The target was a zinc finger CGNR domain-containing protein from Bacillaceae, with the sequence: MNNQAEVTHILSYLNTWEIPNKERIPRDHLLTHQDVTDYAYDTIGMKRNTDDFKDVIQLRDELREMIDSKNVDSLNKWVQKREIHFHVTTKDTKPYYDLSFCSNEDSLVNNMIIYMLVVIRNGVFHRIKICPDCKWAFYDESKSGTKKWCSMNANSETGRACGTISKVRRYREKRKTE

The starting design was a 73-residue minibinder: QRELSEEELRAIMRRVLERIQEARRSGELSESFSFLQALVEVFRETGRLNPRELFRKARYYRQLYEKVLAEEQ

The two are predicted to dock like this:
Amino acid sequence: MNNQAEVTHILSYLNTWEIPNKERIPRDHLLTHQDVTDYAYDTIGMKRNTDDFKDVIQLRDELREMIDSKNVDSLNKWVQKREIHFHVTTKDTKPYYDLSFCSNEDSLVNNMIIYMLVVIRNGVFHRIKICPDCKWAFYDESKSGTKKWCSMNANSETGRACGTISKVRRYREKRKTE
Amino acid sequence: QRELSEEELRAIMRRVLERIQEARRSGELSESFSFLQALVEVFRETGRLNPRELFRKARYYRQLYEKVLAEEQ
């Protein structure tokens, strides 16, 4: 993960649904409204959460689909539905002007929409990826931006090196036949 | 890689507190800066960043951070 807070929040949110490598059974950490309230407090410090539970789940699942498909239609629909808009802001240093995104309501869903818009504005959306093996959402920090799996070794920010299991398994099978 | 002791984790939470205080003083951090971002930065500094563990344990780390915050005041 890099220095952008918006990326951190998006990855955390997307990964509230995961497939643990040992169990291979999908696990959703957001099963109730209380889970959403706890998640929002524990991560971004939101003390009061008024989100509709269905909206939280739907946005997460649609953002995961958007990252896989590269189709942004769902995000554009959310921006319109939630009335997310932008305004010009001023800075003390060059370039003196910037665009920011805002909403009428401080909610987990609206914050995640805004974080995604910031990620796109910053030109790094293509680095947010879903691992084909374990479906873990990760940020590709490689120079070329062409990493496919969440990690090839244990030192990765995603914690588990997809592909390493295949290498270890193949190595062990070779040792059996020798 | 061995698990961190509670004492080591409390030291990490003190670093997280310092990072948040630094962010407030500088005024240069984005509006999106939060406890989770500070936590990620500090675990990265220690070479102990494991995002799957960190996201799963965020509640525990928040609770430990709040204990540390109370002690420092």

The site on the target was largely helical, taking in Thr8, His9, Leu11 and Ser12 along one stretch and Asp38, Tyr41, Asp42 and Thr43 along another, together with Glu18 and Glu141 in loops and Trp136 on a strand. The binder faced it with its second and third helices. All structures were computed, and each effect came from comparing modelled interfaces rather than from measurement. Every variant was made from, and judged against, the best design so far, called the incumbent.

## Variant 1: Arg52Phe

Set against the incumbent, the Arg52Phe variant was predicted to bind much more weakly. Arg52, on the binder's third helix, had formed a salt bridge with the target's Glu18 and rested against Trp136. Phenylalanine kept the Trp136 contact and reached Cys150 and Met152, but the extra nonpolar surface apparently could not replace the charge pair.

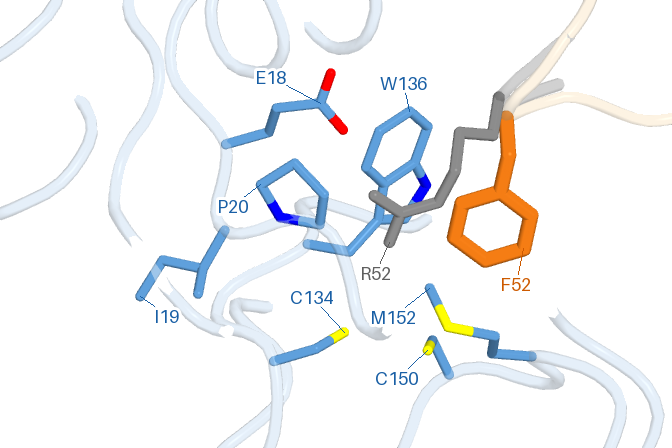
Arg52Phe beside the target's Glu18, Trp136, Cys150 and Met152, with the old side chain gray, the new one orange and target residues blue. Each close-up shows one of several predicted models, with close polar atoms joined by dashes; the text goes by what most predictions agree on, which may be fewer bonds.

## Variant 2: Glu66Leu

With Glu66Leu, the modelled binder held the target less firmly. Glu66, farther along the third helix, had lain against the target's Tyr41 and hydrogen-bonded to it. Leucine has no polar group to continue that bond, and it made no lasting contact with the target, which probably accounted for the decline.

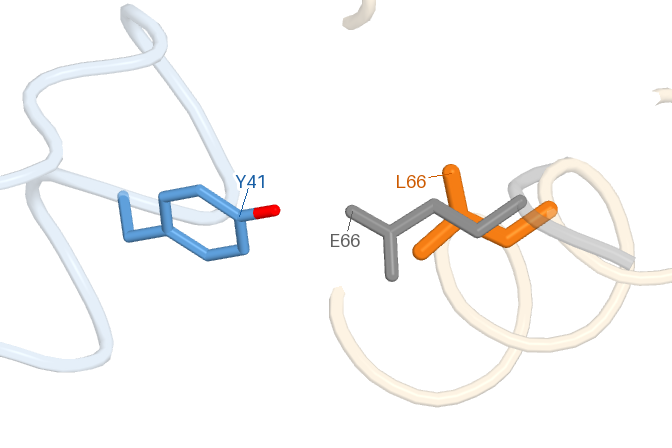
Glu66Leu near the target's Tyr41.

## Variant 3: Leu36Pro

Relative to the incumbent, Leu36Pro made the predicted interaction far weaker. Leu36, in the second helix, had nestled against the target's Thr8 and Thr43, with a backbone-to-backbone hydrogen bond to the latter. Proline touched only His9, the binder shifted, and its Ser32 lost hold of the target's Glu6 and His9. Lacking both an amide hydrogen and leucine's reach, proline probably disturbed backbone bonding and packing together.

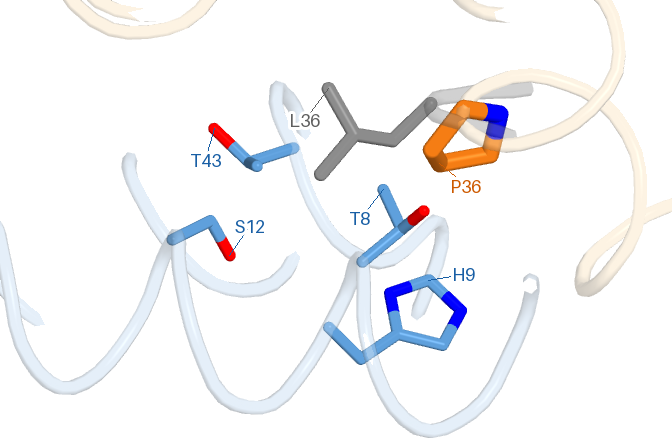
Leu36Pro among the target's Thr8, His9, Ser12 and Thr43.

## Variant 4: Ser34Asn

Ser34Asn counted as roughly neutral for predicted binding. At this second-helix position, asparagine took over serine's hydrogen bond to the target's His9, as another small polar residue reasonably might. Elsewhere, the binder's Leu36 and Gln37 lost hydrogen bonds to the target's backbone and Arg44 left the target's Met1, at no evident net cost.

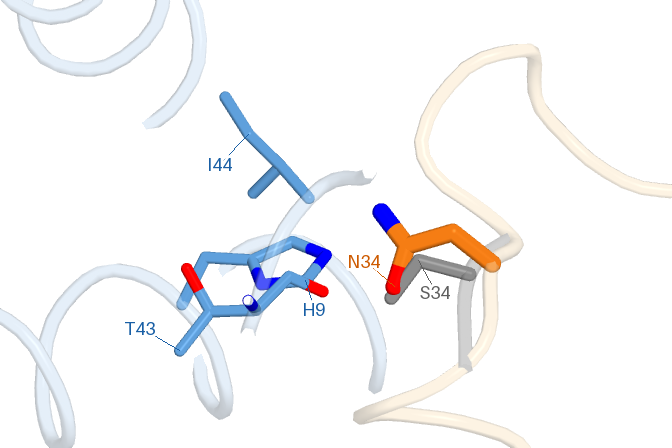
Ser34Asn with the target's His9, Thr43 and Ile44.

## Variant 5: Phe55Tyr

In the Phe55Tyr variant, the computed association was about as strong as in the incumbent. Phe55, on the third helix, had sat against the target's Met1, Leu11, Ser12 and Trp136. Tyrosine exchanged Met1 for Asn15 and kept the rest, suggesting that the ring did the work and the added hydroxyl was merely accommodated.

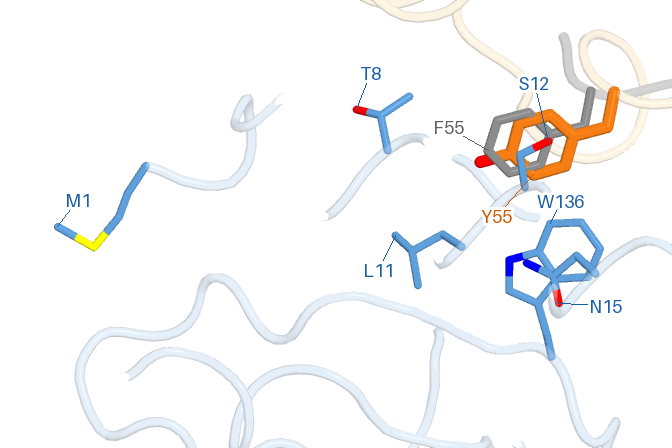
Phe55Tyr amid the target's Met1, Leu11, Ser12, Asn15 and Trp136.

## Variant 6: Arg59Gln

The Arg59Gln variant was predicted to bind far more weakly than the incumbent. From the third helix, Arg59 had stretched across the target's Asp38 and Asp42, forming a salt bridge with Asp38. Glutamine, shorter and uncharged, only grazed them; the binder also moved, and its Arg44 came away from the target's Met1. This acidic patch seemed to require a long, positive partner.

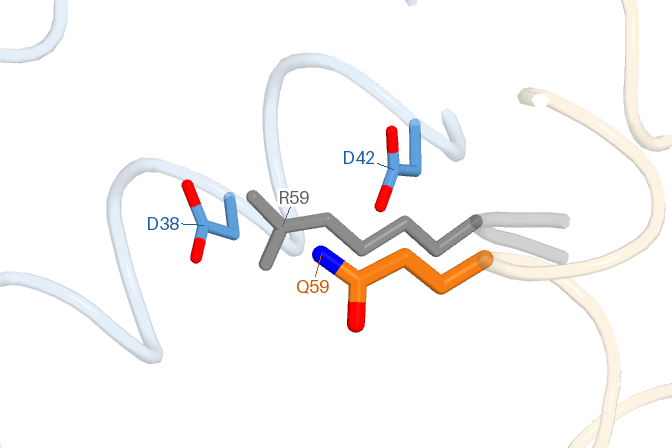
Arg59Gln opposite the target's Asp38 and Asp42.

## Variant 7: Leu36Arg

With Leu36Arg, the binder was expected to hold the target much less firmly. Leucine's fit against the target's Thr8 and Thr43 gave way to a complex too uncertain for new contacts to be assigned. Taken with the proline result, this suggested that the spot suited a medium-sized, helix-compatible hydrophobic residue and took poorly to a long charged one.

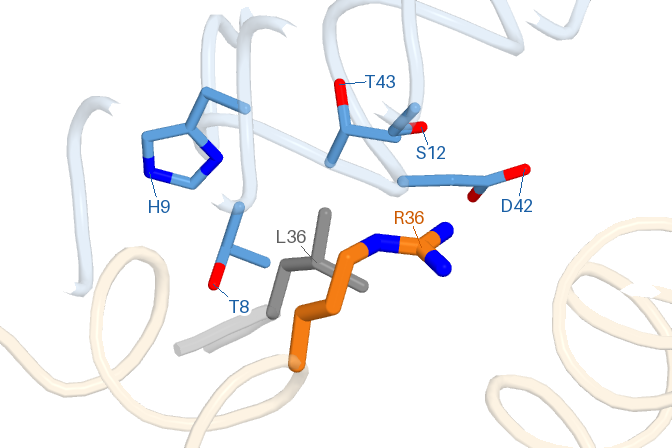
Leu36Arg with the target's Thr8, His9, Asp42 and Thr43.

## Variant 8: Arg52Ile

Arg52Ile left the modelled interaction far weaker than the incumbent's. Isoleucine still met the target's Trp136 and added Met152 and Arg160, but the salt bridge to Glu18 was gone. Aromatic and aliphatic replacements had now fared alike, pointing to the charge they both lacked as the likely cause.

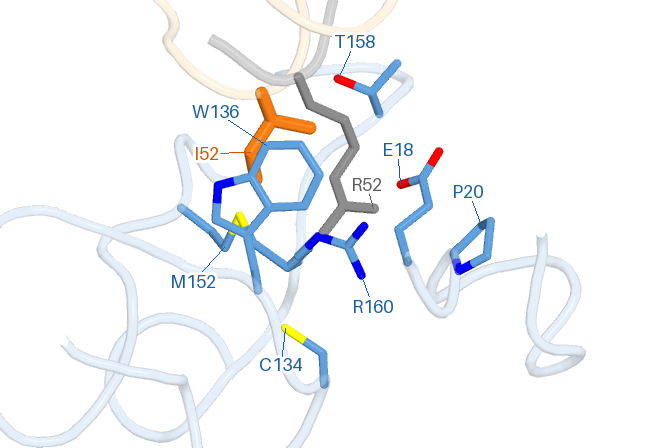
Arg52Ile near the target's Glu18, Trp136, Met152 and Arg160.

## Variant 9: Arg62Ala

Arg62Ala amounted to a heavy loss for predicted binding. Arg62, on the third helix, had lain along the target's Tyr41 and Asp42 and hydrogen-bonded to the Tyr41 backbone. A methyl group could offer neither that reach nor that bond. No reliable placement emerged for the variant, so this explanation rested on the old contacts alone.

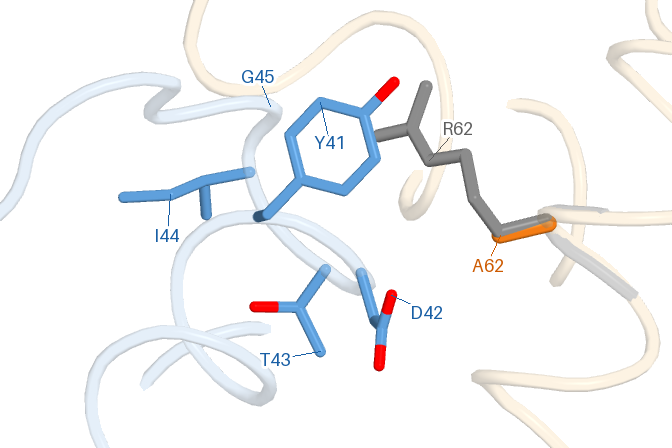
Arg62Ala, with the variant laid onto the earlier design's pose, near the target's Tyr41 and Asp42.

## Variant 10: Arg15Gly

In the Arg15Gly variant, predicted binding was about as strong as in the incumbent. Position 15 lay in the first helix, and neither residue there made sustained contact with the target. The binder's Gln37 lost its bond to the target's Asn3 backbone and Arg44 left Met1, again without apparent penalty. Glycine generally destabilizes helices, however, so the result was no assurance about folding.

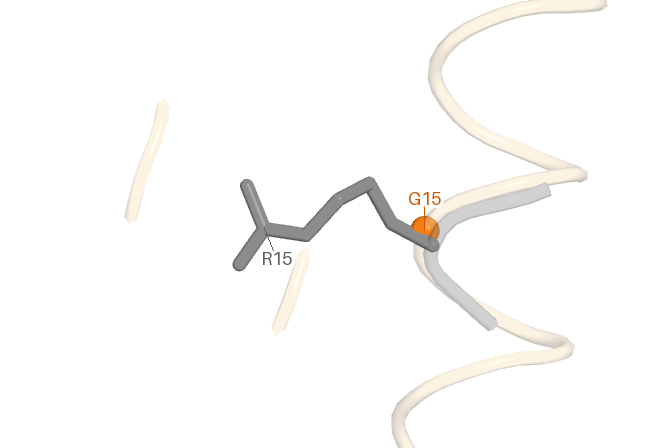
Arg15Gly, with no target residue close enough to be drawn.

## Variant 11: Phe33Lys

Compared with the incumbent, the Phe33Lys variant was predicted to bind more tightly. Phe33, in the second helix, had only brushed the target's Ala5. Lysine formed a salt bridge with Asp106, a hydrogen bond with Asn111 and a backbone hydrogen bond with His9. The binder settled into a new position, in which its Gln37 met the target's Gln4 and its Ser32 gave up Glu6 and His9.

The gain plausibly came from replacing an underused ring with a flexible, charged side chain able to reach polar partners. This variant became the incumbent.

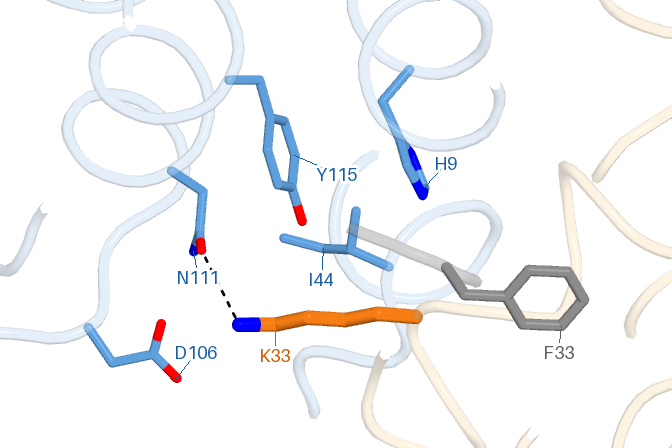
Phe33Lys, with the old binder laid onto the new pose, beside the target's His9, Asp106 and Asn111.

## Variant 12: Arg56His

With Arg56His, the modelled binder held the target far less firmly. Arg56, a helical turn beyond Arg52, had also formed a salt bridge with the target's Glu18. Histidine, shorter and mostly neutral, managed a hydrogen bond instead, while the binder's Leu36 and Phe55 lost touch with the target's His9 and Leu11, respectively. A hydrogen bond appeared to be a poor substitute for the charge pair.

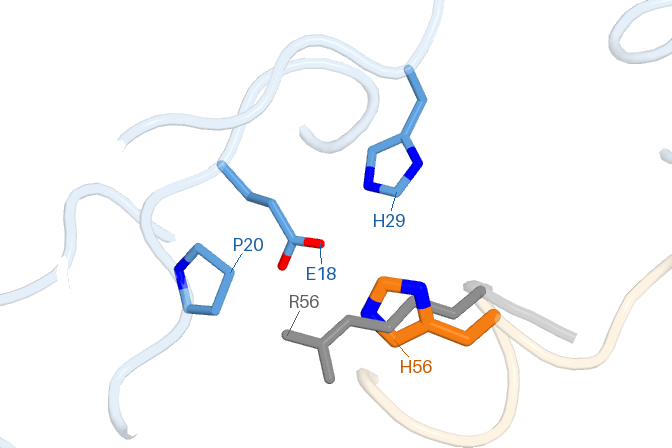
Arg56His near the target's Glu18, Pro20 and His29.

## Variant 13: Glu31Asp

Relative to the incumbent, Glu31Asp made the predicted interaction stronger. The mutation shortened a second-helix side chain while keeping its charge. Neither residue engaged the target consistently, so the contacts did not explain the gain. The variant became the new incumbent, carrying Phe33Lys as well.

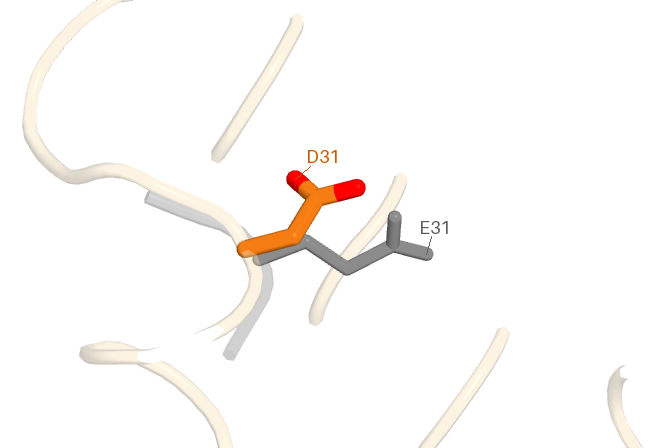
Glu31Asp, with no target residue near enough to be shown.

## Variant 14: Phe35Ile

Phe35Ile came out as a major setback for predicted binding. Phe35, in the second helix, had only skimmed the target's Asp42, and isoleucine made no stable contact. The binder's Ser32 lost the hydrogen bond it had by then made to the target's Ile44 backbone, while Arg52 gained one to the Ile19 backbone. These small changes hardly explained so large an effect; the ring may have supported the binder's own structure.

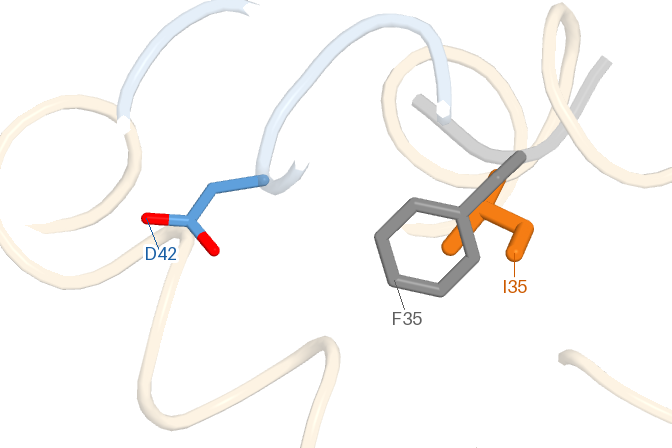
Phe35Ile near the target's Asp42.

## Variant 15: Ser32His

In the Ser32His variant, the computed hold on the target was weaker than in the incumbent. Histidine pressed against the target's Ile44 and Gly45 in place of serine's hydrogen bond to the Ile44 backbone. The binder's Arg52 gained a bond to the target's Ile19 backbone, but Lys33 lost its salt bridge with Asp106. The bulkier residue may have pushed its second-helix neighbour out of position.

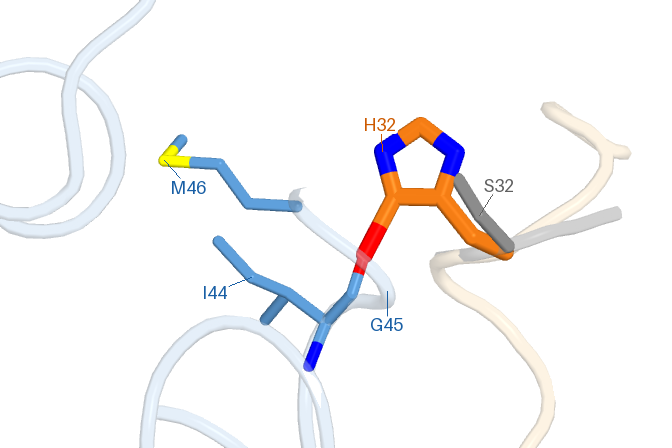
Ser32His against the target's Ile44, Gly45 and Met46.

## Variant 16: Ser32Gly

The Ser32Gly variant and the incumbent were predicted to bind about equally well. Glycine also gave up the bond to the target's Ile44 backbone and made only glancing contact with Thr43, Ile44 and Gly45. That bond therefore looked dispensable, making bulk the likelier problem with histidine. The incumbent kept its serine.

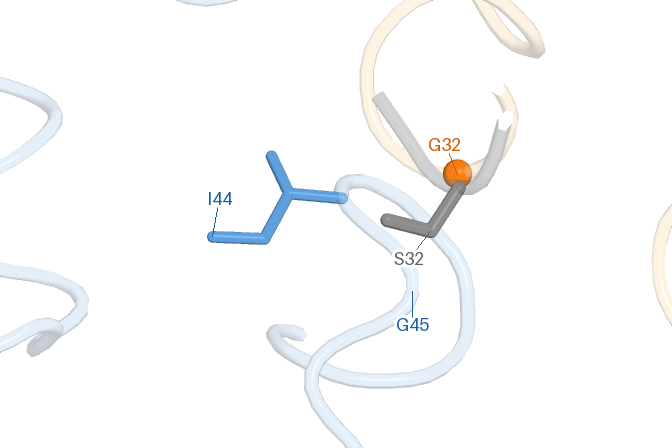
Ser32Gly beside the target's Ile44 and Gly45.

## Variant 17: Arg56Glu

With Arg56Glu, the binder was predicted to hold the target much less firmly. The salt bridge to the target's Glu18 vanished, and glutamate found no regular partner. The binder's Phe55 also moved from the target's Leu11, Ser12 and Trp136 to Thr16, His29 and Tyr39. As with histidine, the missing positive charge was the probable cause, perhaps compounded here by repulsion.

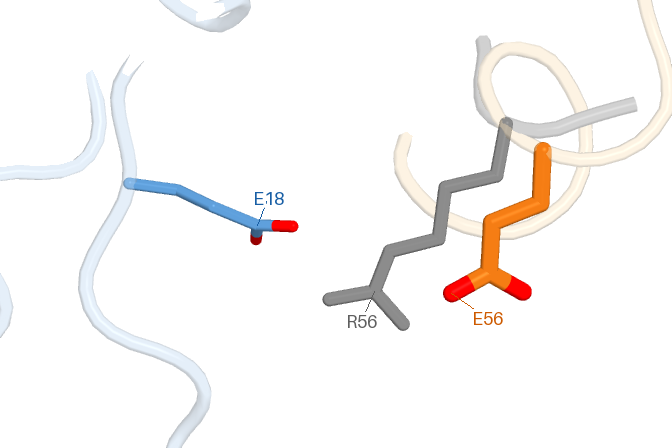
Arg56Glu near the target's Glu18.

## Variant 18: Gln21Arg

Gln21Arg made the modelled interaction neither appreciably stronger nor weaker than the incumbent's. Neither residue at this first-helix position kept contact with the target, so the added charge presumably had nothing to pair with. The mutation was not retained.

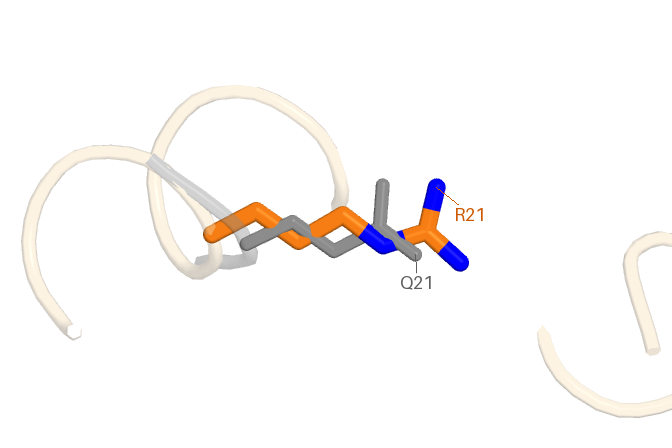
Gln21Arg, with no target residue close enough to appear.

## The final design

The best design overall combined Glu31Asp and Phe33Lys. It was predicted to bind better than the starting design, with a confidently modelled interface.

Its sequence was: QRELSEEELRAIMRRVLERIQEARRSGELSDSKSFLQALVEVFRETGRLNPRELFRKARYYRQLYEKVLAEEQ

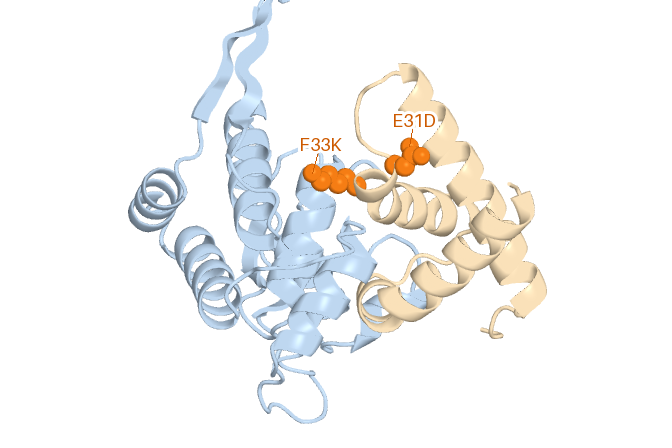
The whole final complex, with the target pale blue, the binder pale orange and the side chains changed by Glu31Asp and Phe33Lys as orange spheres.

## What the target favored

Above all, the predictions favored long, positive side chains facing the target's acidic residues. The binder's Arg52 and Arg56 paired with Glu18, Arg59 with Asp38 and Asp42, and Lys33 with Asp106, while Arg62 bonded to the backbone of Tyr41 and Asp42. Every replacement tried at these arginines was strongly disfavored, even those that added packing or kept a hydrogen bond.

Around these charges, the models favored leucine at binder position 36, against the target's Thr8, His9 and Thr43; an aromatic ring at 55, against Leu11, Ser12 and Trp136; and glutamate rather than leucine at 66, bonding to Tyr41. Position 32 did best with a small residue, and 34 accepted serine or asparagine. Aspartate at 31 and phenylalanine at 35 were preferred for reasons the contacts left open. The binder's Gln37 and Arg44 also bonded to the target, at Thr8 and Glu141 respectively, but were never varied.

First-helix positions 15 and 21 tolerated the changes tried without benefit. The predictions argued against proline or arginine at 36, bulk at 32, isoleucine at 35 and, most consistently, removing a positive charge that faced one of the target's carboxylates.